Biochemist: The target is a GST C-terminal domain-containing protein from Iodidimonas nitroreducens, possibly just one domain of it, and the starting design is a 69-residue minibinder.

Target: MVIVESHDIIRYLDDHFPGPKLMPASHDEAARIRPWMELGDALQMSIKSLTYDRLFRDKFPPTEEKCAFYAAHQRNPDLVAFYRRFLDGFDPEDLKHYDEAVADFLARTNDQLGKTAWLAGDAITLADFSAVVNVHRATKLGHDLAAYPATLAWYETIEARPSFHQAITSYVP

Starting design: MSKAKEAAKRLAEMFRKSEKKMFEFSRHYPNPNMVQTLSILAIAGKLDEEIDKAVEELLEKIIKDLEER

Backbone model:
């Protein structure tokens, strides 16, 4: 059943084409991009857990049968373990921590965007394109960007781009 | 014309039409943010030729996998 070994493909792209190589950047600019990419990667468990708990649980309820099926067929043990936690129910203290991590991420973008036009400086980079996906998902999880005015302004600028609309915001439930 | 661009548009349309497909995508993929970031870059024409080809292959594999579900 495992159809896309995304971990291996992303690892290859990250190892061979780290974030700065996907969009050409100076040495100094690459150093400013990397922390944002790392912060965004660290946030993925928080966003995914909240999404499953708040947006997917009612429509796609987990079952022991599916958990056993994934344990037998999924090659990525982290995905199997994640589905087990989805089935067992996420610890409420973990969910609180996940929301705090999302809010912290938004606060960090807001602080930086009060100082520079883009997350890594004066030009849009991979840091912005990666972060905007996280910010978009945070809004779907109920985080109000009005509390982060610099992030909101930046998000609206990127949201207006056709590439973002075609890839992400054109989604209609 | 970029082949990754067309794959990215097809994937986005699939998600636009089906929340179940988004659920299956996120269940199978440990870092869906990177896939969506690559989709934005592909549509914007920001990938060089070698990376565009690798991204197309990734996105087509994801689309095919999701169509089988």

How does the design sit?

Structural biologist: Everything here, structures and outcomes alike, is computed by a predictive model rather than measured in an assay. Binder helices 2 and 3 make most of the contacts. On helix 2, Phe23 lies against the target's Tyr52, Phe56, Phe60 and Phe86, while Glu19 forms a salt bridge with target Lys59. Helix 3 runs along the target's Phe129, Val133 and the stretch from Ser163 to Ile168. Helices 1 and 4 flank these contacts. Each variant is compared with the baseline, the best design so far.

Biochemist: What does Leu38→Tyr do, in helix 3?

Structural biologist: Computed binding stays about level. Leucine only grazes the target's Leu13 and Leu22, whereas the larger tyrosine rests against Leu13. Binder Met34, Ala54 and Leu58 also gain contacts, but binder Asn33 loses its hydrogen bond to target Ser130. The extra packing brings no net benefit, so Leu38 stays.

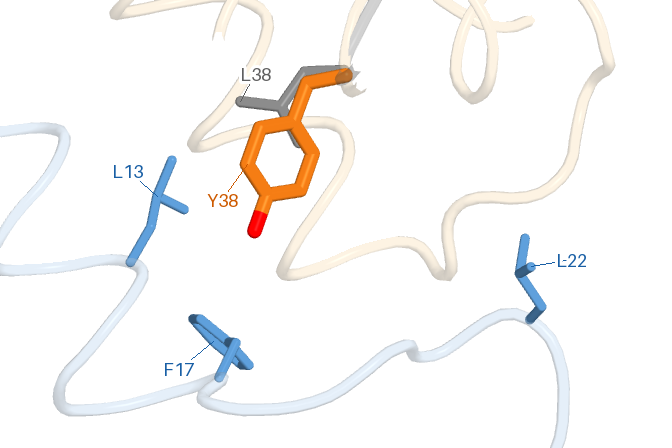
Leu38→Tyr with target Leu13, Phe17 and Leu22; in the close-ups, the old side chain is gray, the new one orange and the target's residues blue. Each close-up shows one of several predicted models, with close polar atoms joined by dashes; the text follows the consensus of the predictions, so the two can differ.

Biochemist: And His28→Phe, in helix 2?

Structural biologist: The model rates binding about equally likely. Histidine brushes target Gln74 and Leu79, while the nonpolar phenylalanine meets target Ile3 instead. Elsewhere, binder Lys46 reaches target Met23, and the hydrogen bond from binder Asn31 to target Asp41 disappears. The baseline keeps His28.

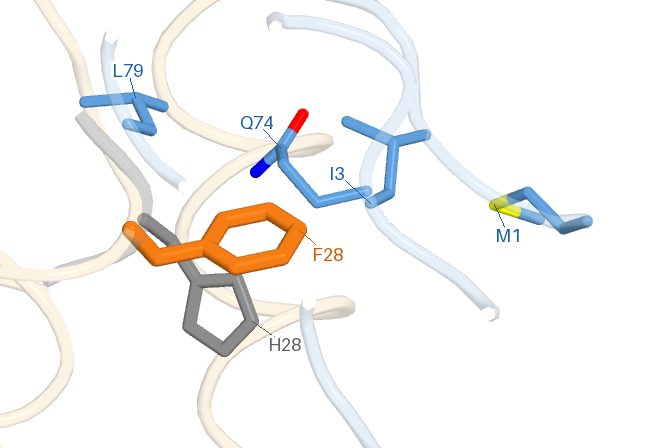
His28→Phe with the target's Met1, Ile3, Gln74 and Leu79.

Biochemist: How does Arg16→Lys fare, in helix 1?

Structural biologist: It is predicted to bind about as tightly. Arginine lies against target Ser170 and Tyr171; lysine keeps the positive charge but only skims Ser170. Binder Asn31 again loses its hydrogen bond, which suggests these contacts contribute little. Arg16 remains.

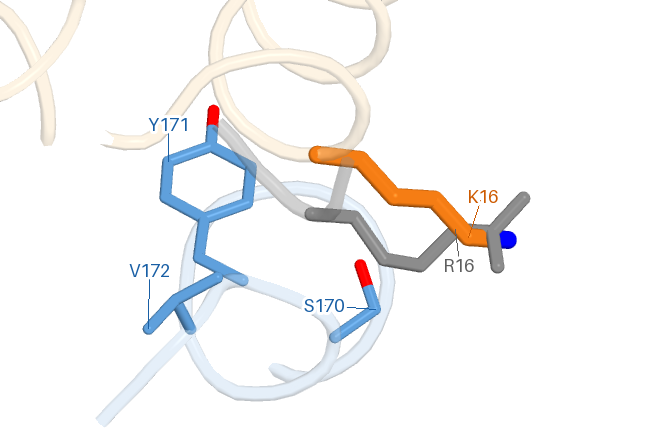
Arg16→Lys beside target Ser170, Tyr171 and Val172.

Biochemist: What about Glu50→Ile, in helix 4?

Structural biologist: Computed binding goes down. Glutamate rests against target Phe17, which might seem to invite a hydrophobic replacement, yet the model cannot place the isoleucine variant with confidence. Losing the charge or putting a β-branched residue in a helix could be responsible, but the contacts don't settle it. Glu50 stays.

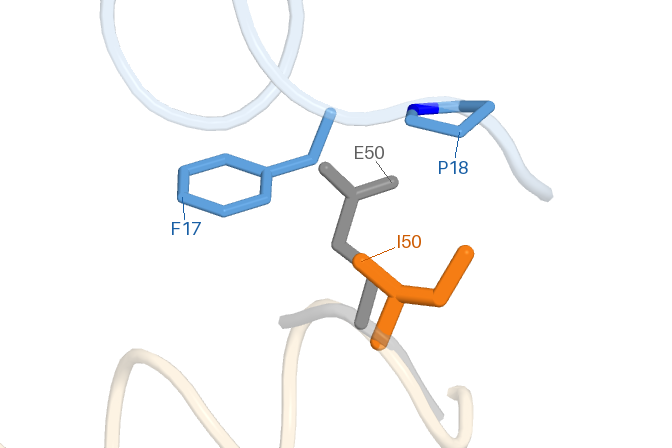
Glu50→Ile with target Phe17 and Pro18.

Biochemist: Back in helix 3, what comes of Thr37→Ser?

Structural biologist: Predicted binding is essentially unchanged. Threonine packs against target Phe129 and Ser130. Serine, lacking the methyl group, hydrogen-bonds to the backbone of Phe129 instead, while binder Asn33 loses its bond to Ser130. Either small hydroxyl side chain seems acceptable, and the baseline retains threonine.

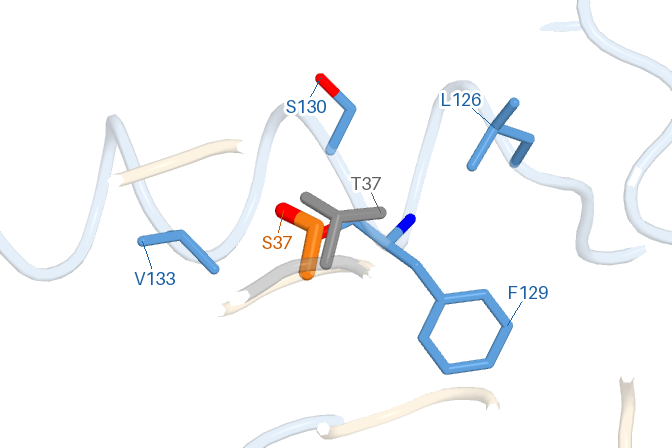
Thr37→Ser among target Leu126, Phe129, Ser130 and Val133.

Biochemist: And Asn33→Arg, in the same helix?

Structural biologist: By the model, it is about as likely to bind. Asparagine contacts target Gln44 and Val133 and hydrogen-bonds to Ser130. Arginine keeps the Val133 and Ser130 interactions, trades Gln44 for target Gly40 and Asp41, and forms a salt bridge with Asp41. Binder His28 also reaches target Ile3. Perhaps the cost of ordering and desolvating a long charged side chain offsets the bridge. Asn33 is kept.

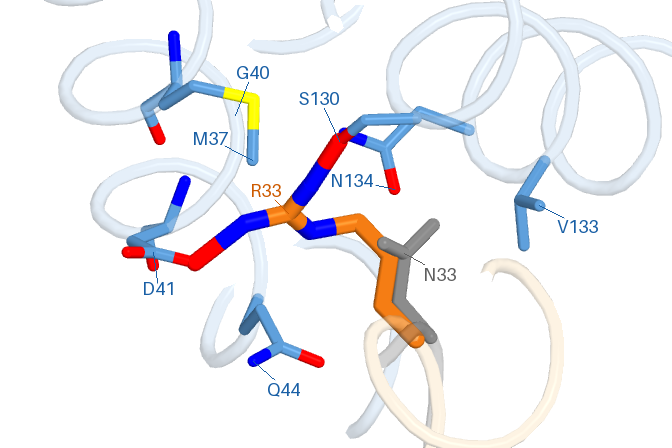
Asn33→Arg with target Met37, Gly40, Asp41, Gln44, Ser130, Val133 and Asn134.

Biochemist: What happens with Glu19→Phe, in helix 2?

Structural biologist: That variant is predicted to bind far more weakly. Glutamate lies along target Lys59 and Phe60 and pairs with the lysine's charge. Phenylalanine cannot make that salt bridge, a plausible cause of the drop, although no reliable arrangement of the complex emerges to confirm it. Glu19 stays.

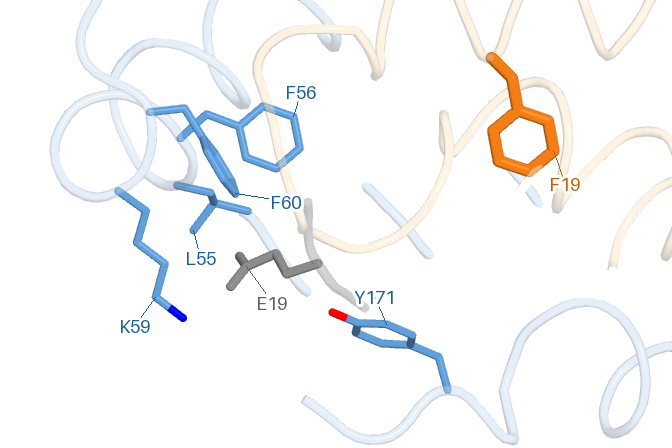
Glu19→Phe laid onto the earlier design's pose, with target Leu55, Phe56, Lys59, Phe60 and Tyr171.

Biochemist: What does Ile40→Phe do, in helix 3?

Structural biologist: Computed binding goes up sharply. Isoleucine sits in a largely hydrophobic pocket formed by target Phe129, Ser163, Phe164, Ala167 and Ile168. Phenylalanine gives up Ile168 but keeps the rest and extends to Val132 and Ile158, so the ring appears to fill space that isoleucine leaves empty. Binder Leu38 also settles against target Leu22, while binder Ala12 leaves target Ala167. This variant becomes the baseline.

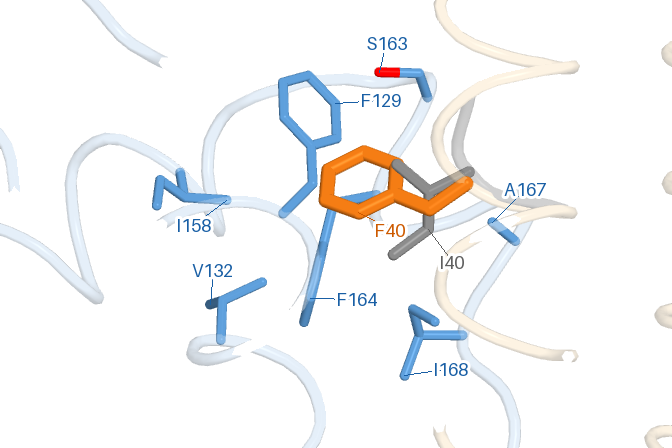
Ile40→Phe among target Phe129, Val132, Ile158, Ser163, Phe164, Ala167 and Ile168.

Biochemist: On that baseline, how does Glu19→Gln compare?

Structural biologist: It is much less likely to bind, by the model, and its placement is uncertain. Glutamine is nearly the size and shape of glutamate but is neutral, so it cannot form the salt bridge with target Lys59. Together with the phenylalanine result, this points to the negative charge as what matters. Glu19 is retained.

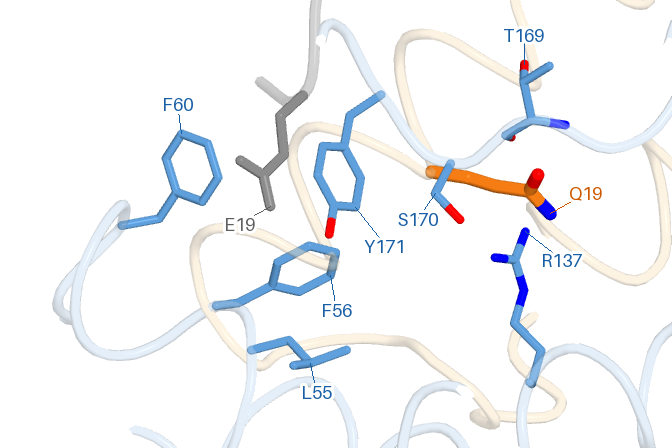
Glu19→Gln laid onto the earlier design's pose, with target Leu55, Phe56, Phe60, Arg137, Thr169, Ser170 and Tyr171.

Biochemist: And Met22→Asp, a turn along helix 2?

Structural biologist: Computed binding falls steeply. Methionine makes only light contact with target Phe56 and Arg137, and the aspartate variant yields no dependable pose. A short charged side chain may be poorly solvated by this aromatic surface, even with an arginine nearby, or it may weaken the helix. Met22 stays.

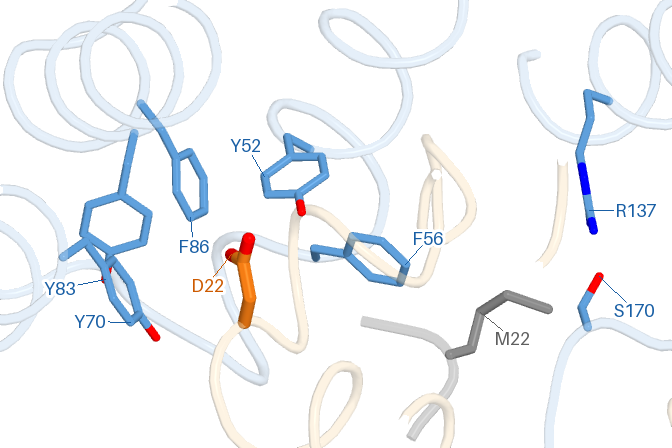
Met22→Asp laid onto the earlier design's pose, with target Tyr52, Phe56, Tyr70, Tyr83, Phe86, Arg137 and Ser170.

Biochemist: What about Phe40→Arg?

Structural biologist: Much weaker binding is predicted. Phenylalanine is enclosed by target residues including Phe129, Val132, Ile158 and Phe164, and with arginine the model finds no convincing fit. Presumably it is costly to bury a charge in a pocket with no acidic partner. The baseline keeps Phe40.

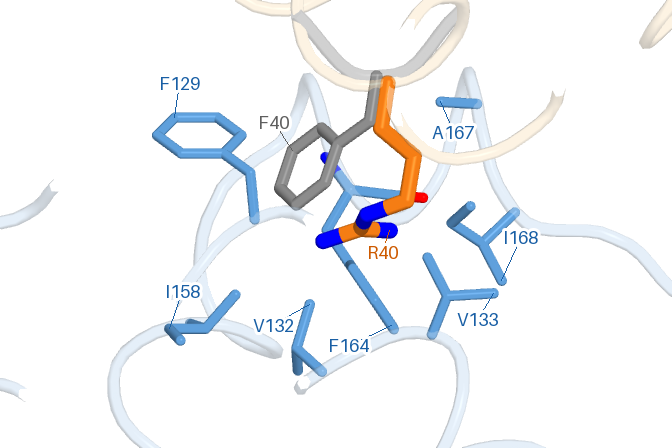
Phe40→Arg laid onto the earlier design's pose, with target Phe129, Val132, Val133, Ile158, Phe164, Ala167 and Ile168.

Biochemist: In helix 1, what does Phe15→Ser do?

Structural biologist: The variant is predicted to bind more weakly. Phenylalanine only brushes target Tyr171 and Val172, while serine sits against Tyr171. Binder Leu11 and Gln36 also gain contact with Tyr171, and Phe40 with target Ile168. These gains don't explain the decline; the ring may help support the binder's own fold. Phe15 remains.

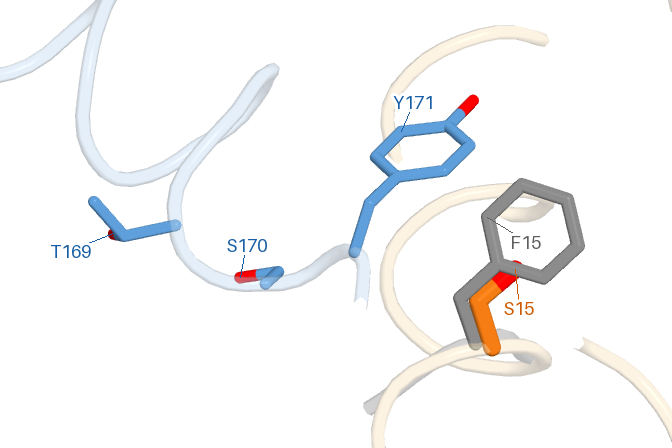
Phe15→Ser beside target Thr169, Ser170 and Tyr171.

Biochemist: How does Glu50→Asp fare?

Structural biologist: Binding becomes far less likely, by the model. Glutamate has no consistent contact with the target in this baseline, yet shortening it leaves the complex without a trustworthy pose. Aspartate keeps the charge, so charge alone cannot be the reason. Both aspartate and isoleucine favor helices less than glutamate does, which hints at an effect on helix 4 itself. Glu50 stays.

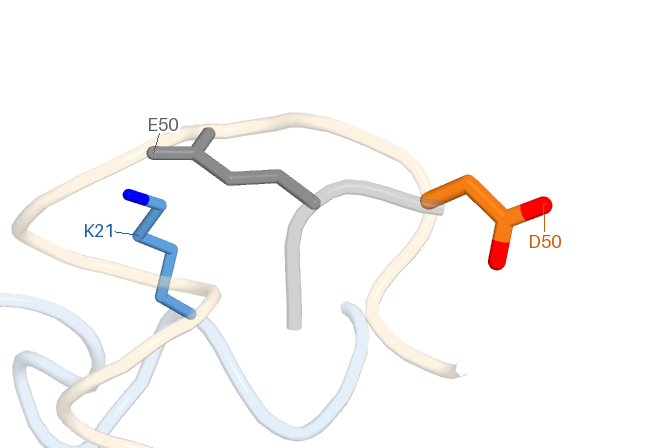
Glu50→Asp laid onto the earlier design's pose, with target Lys21.

Biochemist: And Asn31→Asp, in the loop between helices 2 and 3?

Structural biologist: It is predicted to bind more tightly. Asparagine hydrogen-bonds to target Asp41, whereas aspartate puts a negative charge close to that same acid. Repulsion would be expected, so the contacts don't account for the gain. Aspartate often stabilizes the start of a helix and might do so for helix 3, but that is conjecture. Asp31 joins Phe40 in the baseline.

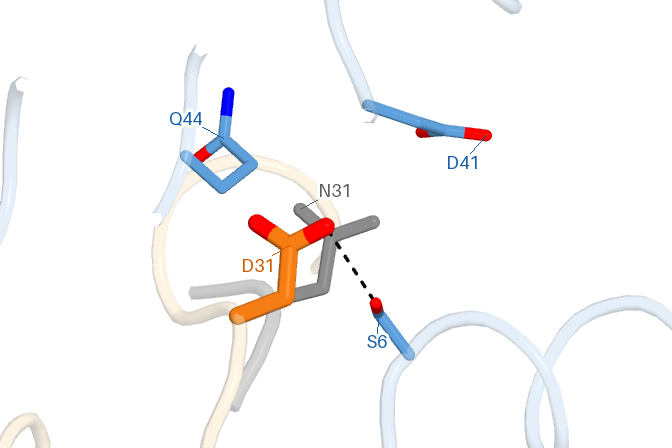
Asn31→Asp with target Ser6, Asp41 and Gln44.

Biochemist: What comes of Phe40→Met?

Structural biologist: Computed binding drops a long way. Methionine still touches target Phe129, Val132, Ser163 and Phe164 and picks up Ile168, but loses Ile158 and Ala167. Binder Tyr29 gains contact with target Ser6, and binder Ala12 leaves target Tyr171. Since isoleucine also does much worse than phenylalanine, hydrophobicity alone seems insufficient: the pocket appears to favor a broad, rigid ring that reaches Ile158. Phe40 is kept.

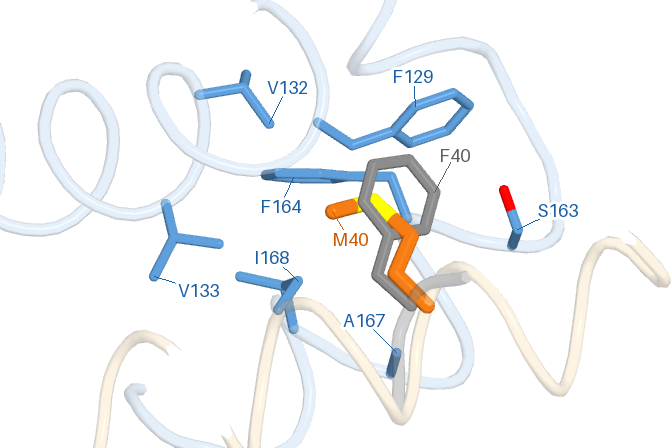
Phe40→Met among target Phe129, Val132, Val133, Ser163, Phe164, Ala167 and Ile168.

Biochemist: What does Glu50→Asp do with Asp31 in place?

Structural biologist: Again the prediction is for far weaker binding. Here glutamate just grazes target Pro18, and the aspartate variant once more cannot be positioned reliably. So slight a contact hardly explains the loss, leaving an effect within the binder as a reasonable guess. Glu50 remains.

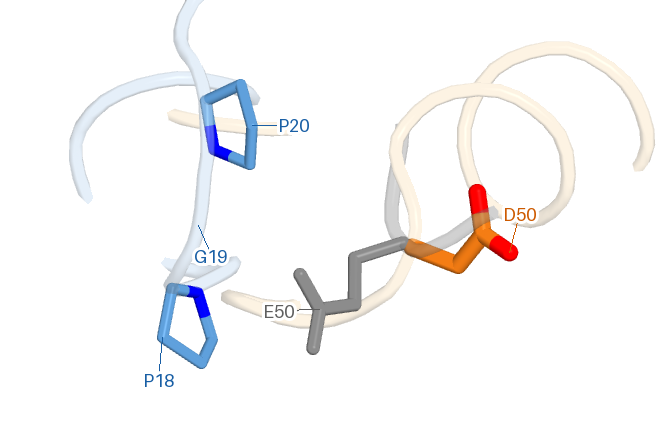
Glu50→Asp laid onto the earlier design's pose, with target Pro18, Gly19 and Pro20.

Biochemist: And Ser26→Tyr, in helix 2?

Structural biologist: Computed binding goes up. Serine touches and hydrogen-bonds to target Tyr52, and has a backbone hydrogen bond with target Lys48. Tyrosine keeps the Lys48 bond and loses the one to Tyr52, but lays its ring against target Thr51, Tyr52 and Phe56. It also hydrogen-bonds to target Arg137, which binder Gln36 releases. A ring with a polar tip seems well suited to an aromatic patch bordered by arginine. Tyr26 enters the baseline.

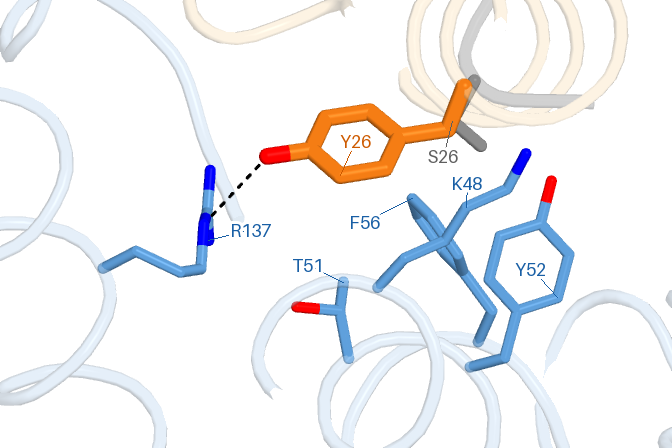
Ser26→Tyr with target Lys48, Thr51, Tyr52, Phe56 and Arg137.

Biochemist: Which design is best overall?

Structural biologist: The one carrying Ser26→Tyr + Asn31→Asp + Ile40→Phe. It is predicted to bind far more tightly than the starting design, and the model is confident of its interface.

Final design: MSKAKEAAKRLAEMFRKSEKKMFEFYRHYPDPNMVQTLSFLAIAGKLDEEIDKAVEELLEKIIKDLEER

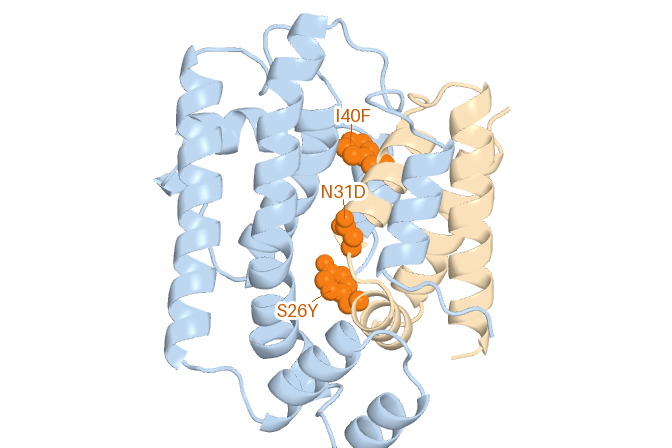
The whole final complex, with the target pale blue, the binder pale orange and the side chains that differ from the start as orange spheres.

Biochemist: So what does this target want from a binder?

Structural biologist: The predictions favor aromatic side chains at two sites: phenylalanine at binder position 40, in the pocket lined by target Phe129, Val132, Ile158 and Phe164, and tyrosine at 26, spanning target Tyr52, Phe56 and Arg137. They also favor glutamate at 19, paired with target Lys59. Binder Phe23 and Arg27 contact the target's aromatic residues in both the starting and final designs, though no variant tests them.

Aspartate is preferred at binder position 31, and Phe15, Met22 and Glu50 are worth keeping, for reasons the contacts leave unclear. Positions 16, 28, 33, 37 and 38 tolerate the changes tried without benefiting, even when new contacts form. The predictions argue against a charged or aliphatic side chain at 40, a neutral one at 19, serine at 15, aspartate at 22, and isoleucine or aspartate at 50.